The target is protein translation factor SUI1 homolog, from Thermoprotei.

Target sequence: MSDEGIIGDKQDDVESLLSSLLGTNEEVTEEIAKEQATVRIRAEKRRSHYVTVIDIDSSDIRKLEIDELTKELKKRLAAGGTIKDNRIEIQGDHRYKVREILKEFGFKPENIFIDENVIVVEKK

Starting nanobody, numbered sequentially rather than by an antibody scheme: EVQLVESGGGLVQAGGSLRLSCVASGIIIKNRRMAWYRQPPGNERDWVATITAGGTNYADSVKGRFTVSRDNAKNTLYLQMNSLEPEDTATYYCWDFRSKIWGQGTLVTVSS

Modelled complex:
């Protein structure tokens, strides 16, 4: 493939063009990141309401579209939600529904872990 | 320009099998994240199965009975449906996550 650096190599340019035309390069990278991702899902009780907390841990997590995933989760669950660092928070206890949505979006089921215990978060 | 055309639906008795096809044009399906959905009469569209570059995921209601696959040479996505039940009755749709294009659908009716 490439026998030099990235400077004006026509073979690299052709492969890049073909990848763009086929629409596969960036998409393949994102799918690999999802396959490698470990997802931990828990519920926290905060005062009088529940929050579903989703931690996504992947070596290529920056390739995951966490913002778009959060938008879809909020839409599908009819719930408010935010992103804090690499953590998605959705109002309500939706642990099992979140797992199903993650499977729909290509996350591997064997890498999705639900904490069955509800964590009580104390206020100060 | 992206088109997905489903076929292979029909009437089948409970316990039977069908294979659905989704022929794609305007995209290359190799390694592409794609899915099957279904819409039972009078209900919302439900997720059935997703295929990615490295694997497949299934809704709990179809796991073990349905298999999603693709033939890259024919640019065609398949859904093999075995042990069909009346609750599998629906219009089945092919979906491309990147282009966000649906097919026209193919109707599957499972009689008891």

Every structure and outcome here comes from computational prediction, with nothing measured in a lab.

## Candidate 1: positions 31 and 50

Together, N31→V in CDR1 and T50→R in CDR2 are predicted to destabilize the complex greatly. In the starting nanobody, N31 only grazes the target's V28, while T50 hydrogen bonds to the target backbone at E104. The candidate cannot be placed reliably on the target. A long arginine may not fit where threonine sits, but neither substitution can be blamed separately, and both are dropped.

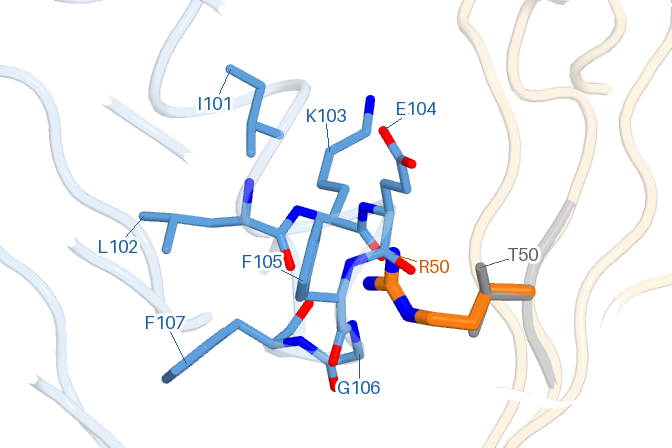
T50→R laid onto the earlier pose, with the old side chain in gray, the new one in orange and target residues I101 to F107 in blue. In every panel, a dashed line is a polar contact in that particular model; the text goes by what most predictions agree on, which may be fewer bonds.

## Candidate 2: positions 54 and 57

With G54→N and N57→W, both in CDR2, predicted affinity decreases. Beforehand, the backbone of G54 hydrogen bonds to the target's E35. N57 bonds to the target backbone at K103 and F107 and rests against K103 and P109. Tryptophan cannot reproduce the bonding pattern of asparagine's amide, which may explain the loss, though there is no dependable pose to check. The starting design stays.

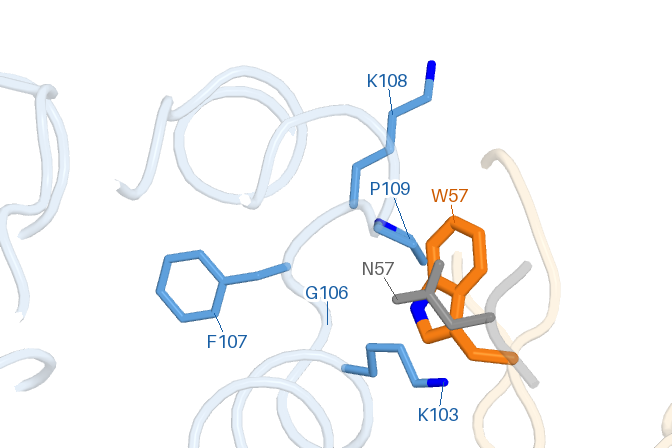
N57→W beside target residues K103, F107 and P109.

## Candidate 3: position 54

On its own, G54→L is predicted to stabilize the complex. Where glycine offered a backbone hydrogen bond to the target's E35, leucine lies against E31, I32 and E35 on a target helix. It probably helps by covering the isoleucine and the nonpolar stems of the glutamates.

Elsewhere, the binder's Y58 gains a backbone hydrogen bond to target K103, and its F97 meets target E104. In exchange, binder R33 stops packing against target E31, and binder T52 loses its bond to target E35. G54→L is carried forward.

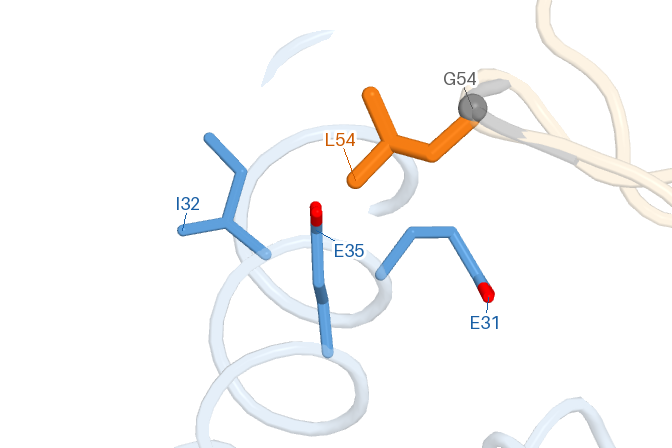
G54→L with target residues E31, I32 and E35, the earlier binder laid onto the candidate's pose.

## Candidate 4: position 33

Predicted affinity decreases when R33→F is made in CDR1 of the best design so far. The arginine hydrogen bonds to the target backbone at F105, although it sits near the target's similarly charged K34. Phenylalanine removes that repulsion and packs against F105, but cannot make the bond.

The binder also shifts, separating its N31 from target V28 and breaking the salt bridge between its R32 and target E27. These losses may outweigh the new packing, and the candidate is set aside.

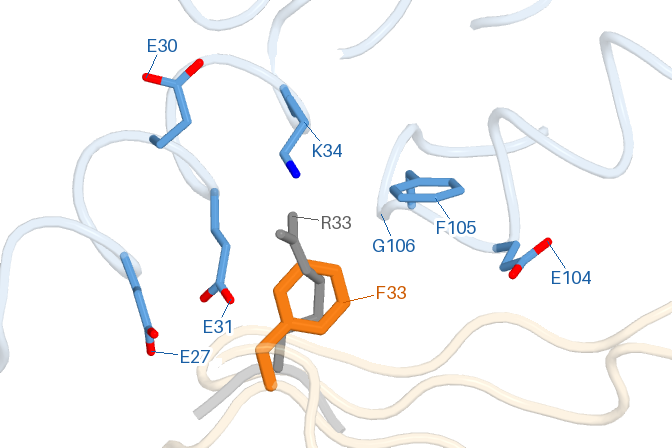
R33→F among target residues including E31, K34 and F105.

## Candidate 5: position 98

R98→N, in CDR3, is predicted to destabilize the complex severely. Arginine lies against the target's E27 and forms a salt bridge with it. Asparagine is shorter and neutral, so it probably lacks both the reach and the charge for this acidic site. No trustworthy pose emerges, and R98 stays.

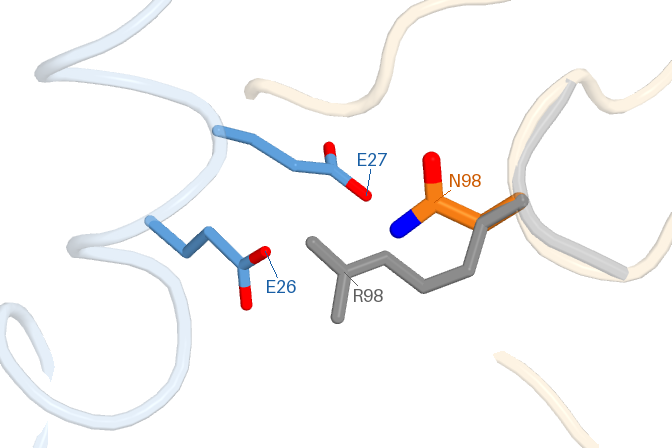
R98→N laid onto the earlier pose, near target residues E26 and E27.

## Candidate 6: position 98 again

With R98→K, predicted affinity is essentially unchanged. Lysine only brushes the target's E27, without arginine's salt bridge, yet it fares much better than asparagine. That suggests a long, positive side chain near this acidic site matters more than one exact contact. With no clear gain, arginine is retained.

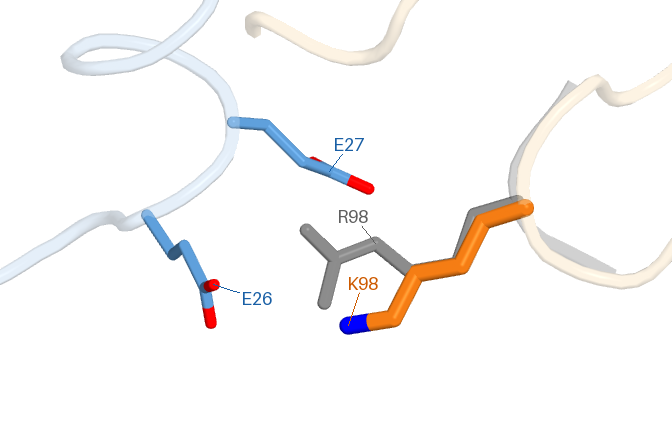
R98→K next to target residues E26 and E27.

## Candidate 7: positions 33 and 54

Combining R33→F with L54→V increases predicted affinity. Binder position 33 gives up its hydrogen bond and its repulsion with target K34, and the new ring settles against target E31 and F105. Valine keeps leucine's contacts with target E31, I32 and E35. The gain comes even though binder R32 loses its packing and salt bridge with target E27, and binder F97 leaves target E104.

This design differs from candidate 4 only at position 54, so valine suits F33 better than leucine does. Perhaps the smaller side chain lets the ring sit closer to the helix. Both substitutions are carried forward.

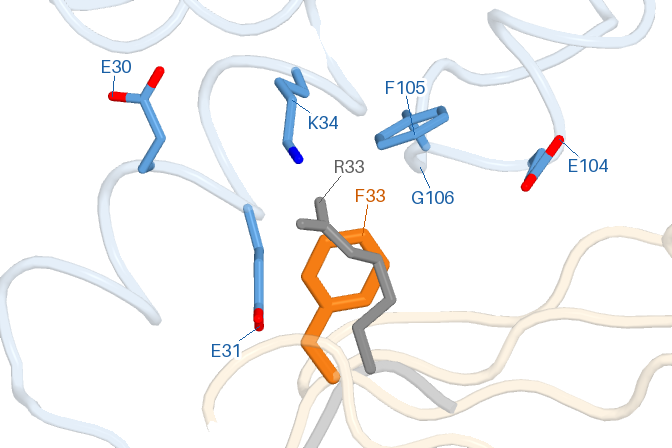
R33→F with target residues including E31, K34 and F105.

## Candidate 8: position 57

Made alone on the updated design, N57→W sharply decreases predicted affinity. Tryptophan leans on the target's K108 and P109, but asparagine's hydrogen bonds to the target backbone at K103 and F107 are gone. The binder moves, and its F33, T52 and A53 lose their packing against target F105, E31 and V28, respectively. A compact polar side chain seems to hold CDR2 in register in a way the large ring cannot, so N57 stays.

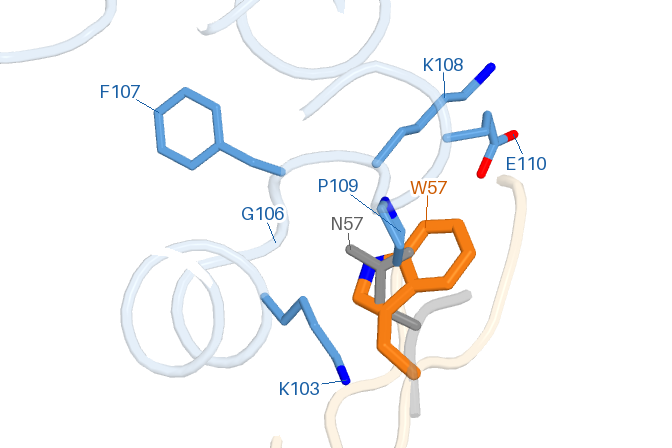
N57→W alongside target residues K103 and G106 to E110.

## Candidate 9: position 52

T52→N, in CDR2, is predicted to destabilize the complex. Threonine rests against the target's E31, and asparagine keeps that contact while adding a hydrogen bond to the same residue. The contacts do not explain the decline, a reminder that an extra hydrogen bond need not be a net gain. T52 is kept.

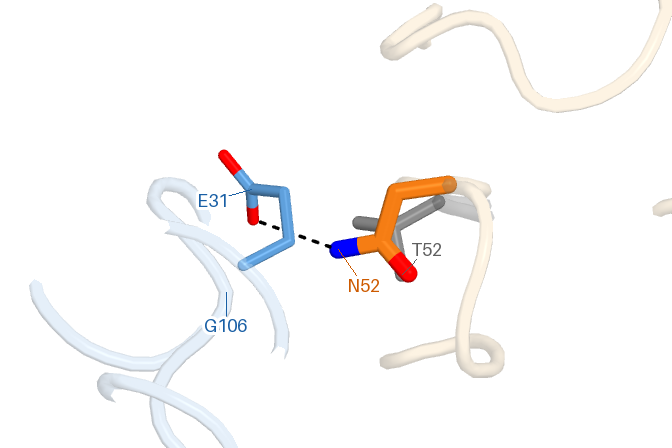
T52→N with target residues E31 and G106.

## Candidate 10: positions 33 and 54 again

Predicted affinity decreases with F33→R and V54→S. The arginine still packs against target E31, adds a salt bridge to it and bonds to the target backbone at F105, but it brings positive charge back beside target K34. Serine replaces valine's packing along the helix with hydrogen bonding to target E35.

The binder also loses T52's contact with target E31, A53's with target V28 and D60's salt bridge to target R99. Nonpolar packing appears to serve this region better, though the two effects cannot be separated. Neither substitution is kept.

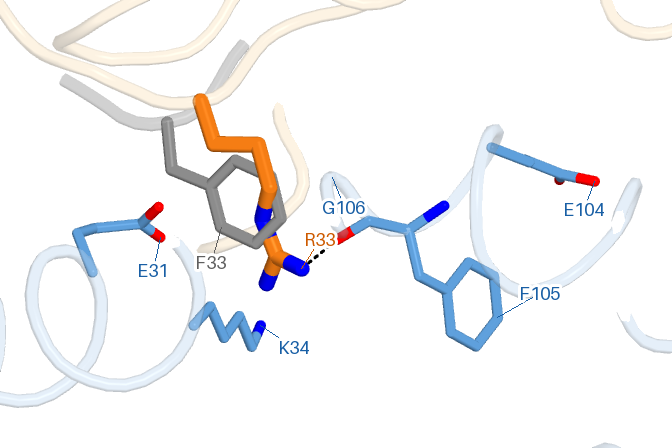
F33→R near target residues E31, K34 and F105.

## Candidate 11: positions 54 and 98

The pair V54→A and R98→E is predicted to destabilize the complex strongly. In the best design so far, R98 hydrogen bonds to the target backbone at S19 and L22, lies against S19 and E27, and forms a salt bridge with E27. Glutamate would put a negative charge beside that acidic residue, while alanine would cover less of the target helix than V54 does. Either could hurt, but the candidate's placement is too uncertain to tell, and it is discarded.

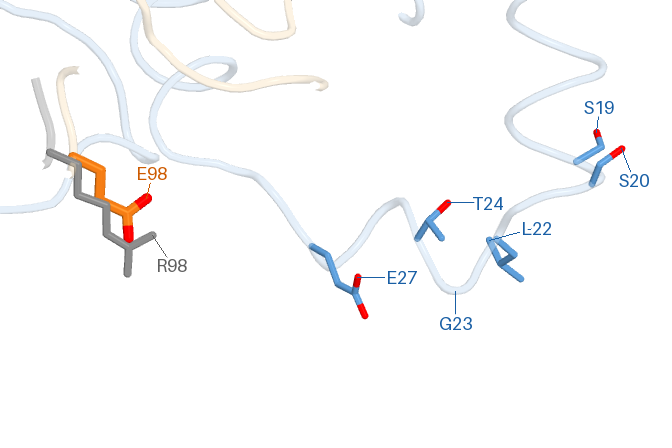
R98→E with target residues including S19, L22 and E27.

## Candidate 12: positions 50 and 53

T50→H and A53→D, both in CDR2, bring a large decrease in predicted affinity. T50 normally nestles against the target's E104 and bonds to its backbone, and A53 touches the target's V28. Histidine may be too bulky for the first site, and aspartate puts a charge against a nonpolar residue on an acidic helix. Without a reliable pose, both explanations remain guesses. T50 and A53 stay.

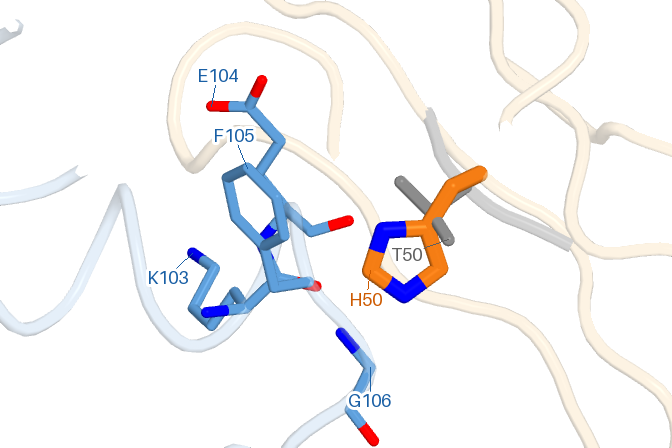
T50→H laid onto the earlier pose, beside target residues K103 to G106.

## Candidate 13: lysine at 98 revisited

R98→K, now alongside F33 and V54, leaves predicted affinity about where it was. Lysine keeps the packing and salt bridge with the target's E27 but gives up arginine's contacts with target S19 and L22. Those contacts therefore look dispensable as long as the positive charge remains. The best design so far keeps R98.

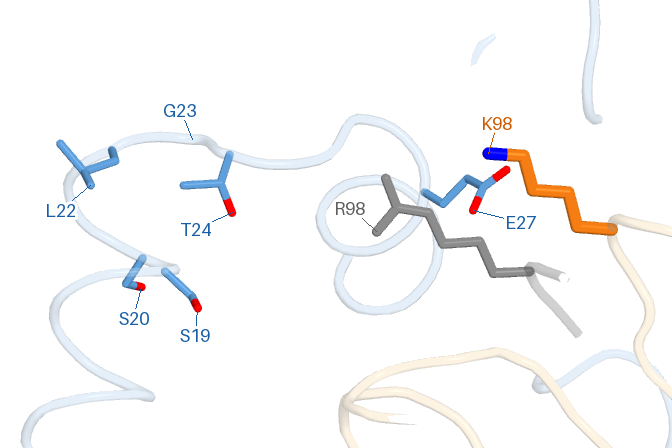
R98→K among target residues including S19, L22 and E27.

## Candidate 14: position 58

Y58→T, in CDR2, is predicted neither to stabilize nor to destabilize the complex appreciably. This position bonds to the target's K103 through its own backbone, and threonine does so too, which probably explains why the ring is not missed. Binder D60 picks up packing and a backbone hydrogen bond with target E100, to no evident benefit. The substitution is not adopted.

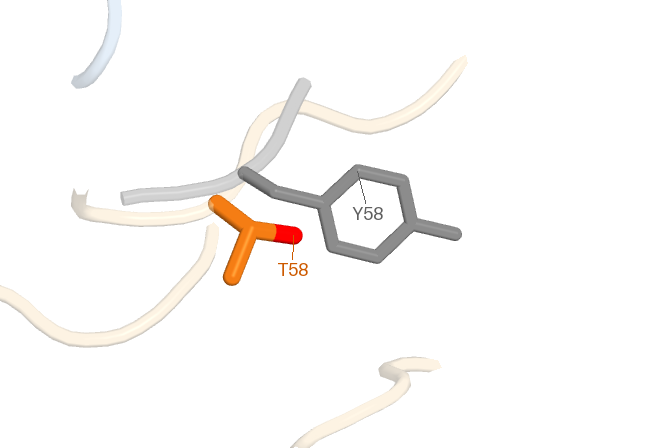
Y58→T, with no target residue near enough to be drawn.

## Candidate 15: positions 53 and 98

When A53→E is paired with R98→H, predicted affinity decreases steeply. Glutamate replaces the small methyl group facing the target's V28 with a longer, charged side chain. Histidine is shorter than arginine and mostly uncharged at neutral pH, making it an unlikely stand-in at the salt bridge to target E27. No convincing bound arrangement is found, so the share of each is unknown. Both are dropped.

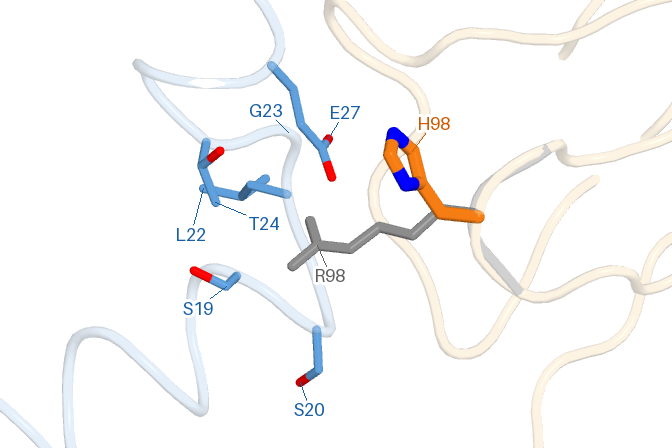
R98→H laid onto the earlier pose, near target residues S19, L22 and E27.

## Candidate 16: positions 32 and 53

R32→N in CDR1 and A53→R in CDR2 are together predicted to destabilize the complex greatly. R32 only skims target residues S19 to L22, and asparagine makes no lasting contact. At position 53, packing against target V28 gives way to a backbone hydrogen bond with target E31.

Binder F33 gains contact with target G106, but binder T52 and V54 both come away from target E31, and V54 also leaves target I32. The long arginine may be prying CDR2 off the helix, although R32→N could contribute. Neither is retained.

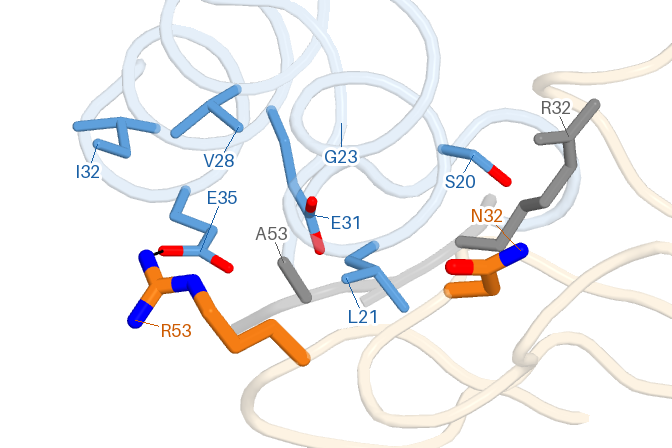
A53→R and R32→N with target residues including S20, L21, V28 and E31.

## Candidate 17: position 53

A53→Y alone causes a large decrease in predicted affinity. Tyrosine loses alanine's contact with the target's V28 and makes only glancing contact with target L22 and E35. The binder is displaced: its F33 trades target F105 for G106, and its T50 and T52 stop packing against target E104 and E31. New hydrogen bonds from binder T52 and V54 to target E35 do not compensate.

Every replacement tried for A53 is larger and belongs to a much poorer candidate, which suggests there is little room here. Alanine stays.

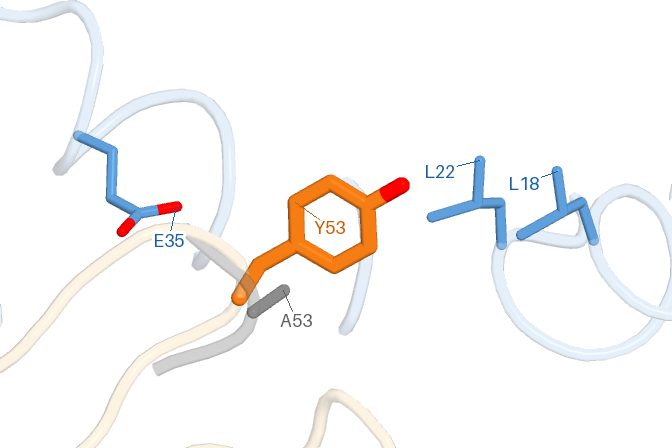
A53→Y with target residues L18, L22 and E35, the earlier binder laid onto the candidate's pose.

## Candidate 18: positions 27 and 98

Predicted affinity decreases sharply with I27→M in CDR1 and R98→N in CDR3. I27 only lightly touches the target's S20 and L21, whereas R98 engages target S19, L22 and E27. Neither replacement stays in contact. The binder repositions, losing T50's packing against target E104 and D60's salt bridge to target R99. Given candidate 5, R98→N is the likelier cause, and both substitutions are discarded.

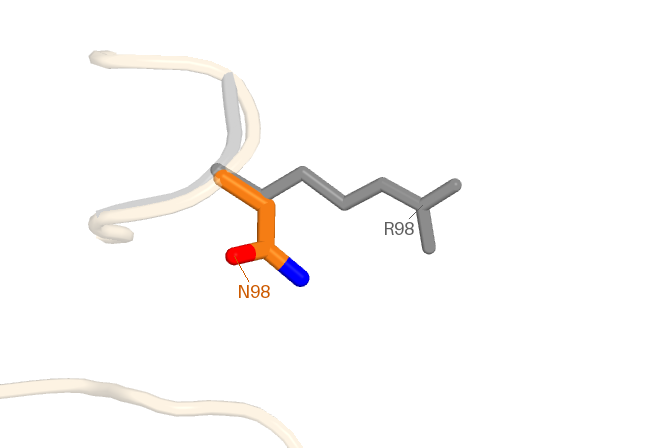
R98→N, with the earlier binder laid onto the candidate's pose and no target residue close enough to show.

## Candidate 19: positions 33 and 98

F33→I with R98→K is predicted to destabilize the complex severely. Beforehand, F33 lies against the target's E31 and F105, and R98 pairs with the target's E27; afterward, no credible pose is found. Since R98→K alone makes little difference on this same design, the loss points to F33→I, at least alongside lysine. Branched isoleucine probably cannot fill the space as a flat ring does. Neither substitution is kept.

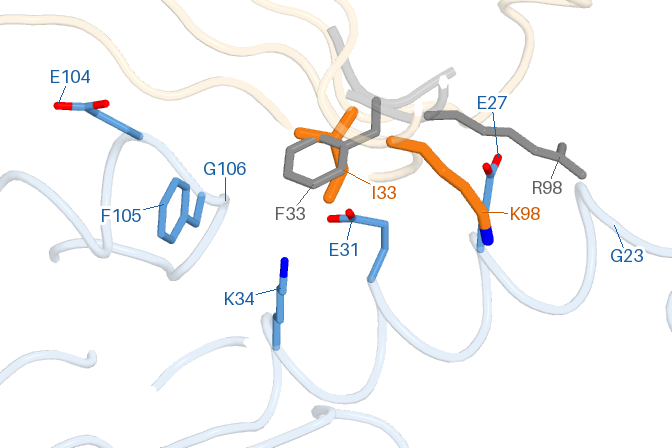
F33→I and R98→K with target residues including E27, E31 and F105.

## What this target wants

The best design overall is candidate 7, which differs from the start by R33→F and G54→V. Its predicted affinity is much higher than the starting nanobody's, and its interface is modelled with moderate confidence.

Final sequence: EVQLVESGGGLVQAGGSLRLSCVASGIIIKNRFMAWYRQPPGNERDWVATITAVGTNYADSVKGRFTVSRDNAKNTLYLQMNSLEPEDTATYYCWDFRSKIWGQGTLVTVSS

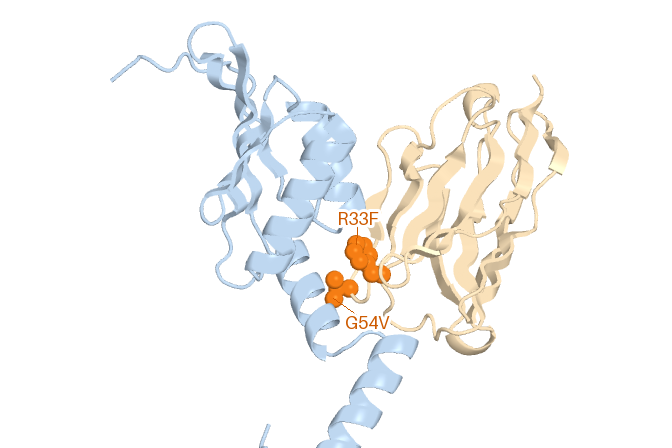
The whole final complex, with the target in pale blue, the binder in pale orange and the side chains that differ from the start as orange spheres.

Although the target helix from E27 to E35 is acidic, the predictions favor covering much of it with close-fitting, uncharged side chains. On the binder, that means phenylalanine at 33 paired with valine at 54, plus threonine at 52 and a small alanine at 53. Positive charge is favored at binder position 98, where arginine or lysine can reach target E27.

Along the target's R99 to P109, the predictions favor compact polar residues, the binder's T50 and N57, that hydrogen bond to the target backbone. Binder framework residues Y37, W47 and D60, along with F97 in CDR3, also contact this stretch, and binder I28 meets target L21 and L22, but none of these is tested by substitution. Binder position 58 makes its contact through the backbone and tolerates threonine.

The predictions argue against bulk at binder positions 53 and 57, a short neutral or acidic residue at 98, asparagine at 52 and isoleucine at 33. Large side chains at 50 and serine or alanine at 54 also look unfavorable, though that evidence, like the evidence on acid at 98, comes only from paired substitutions.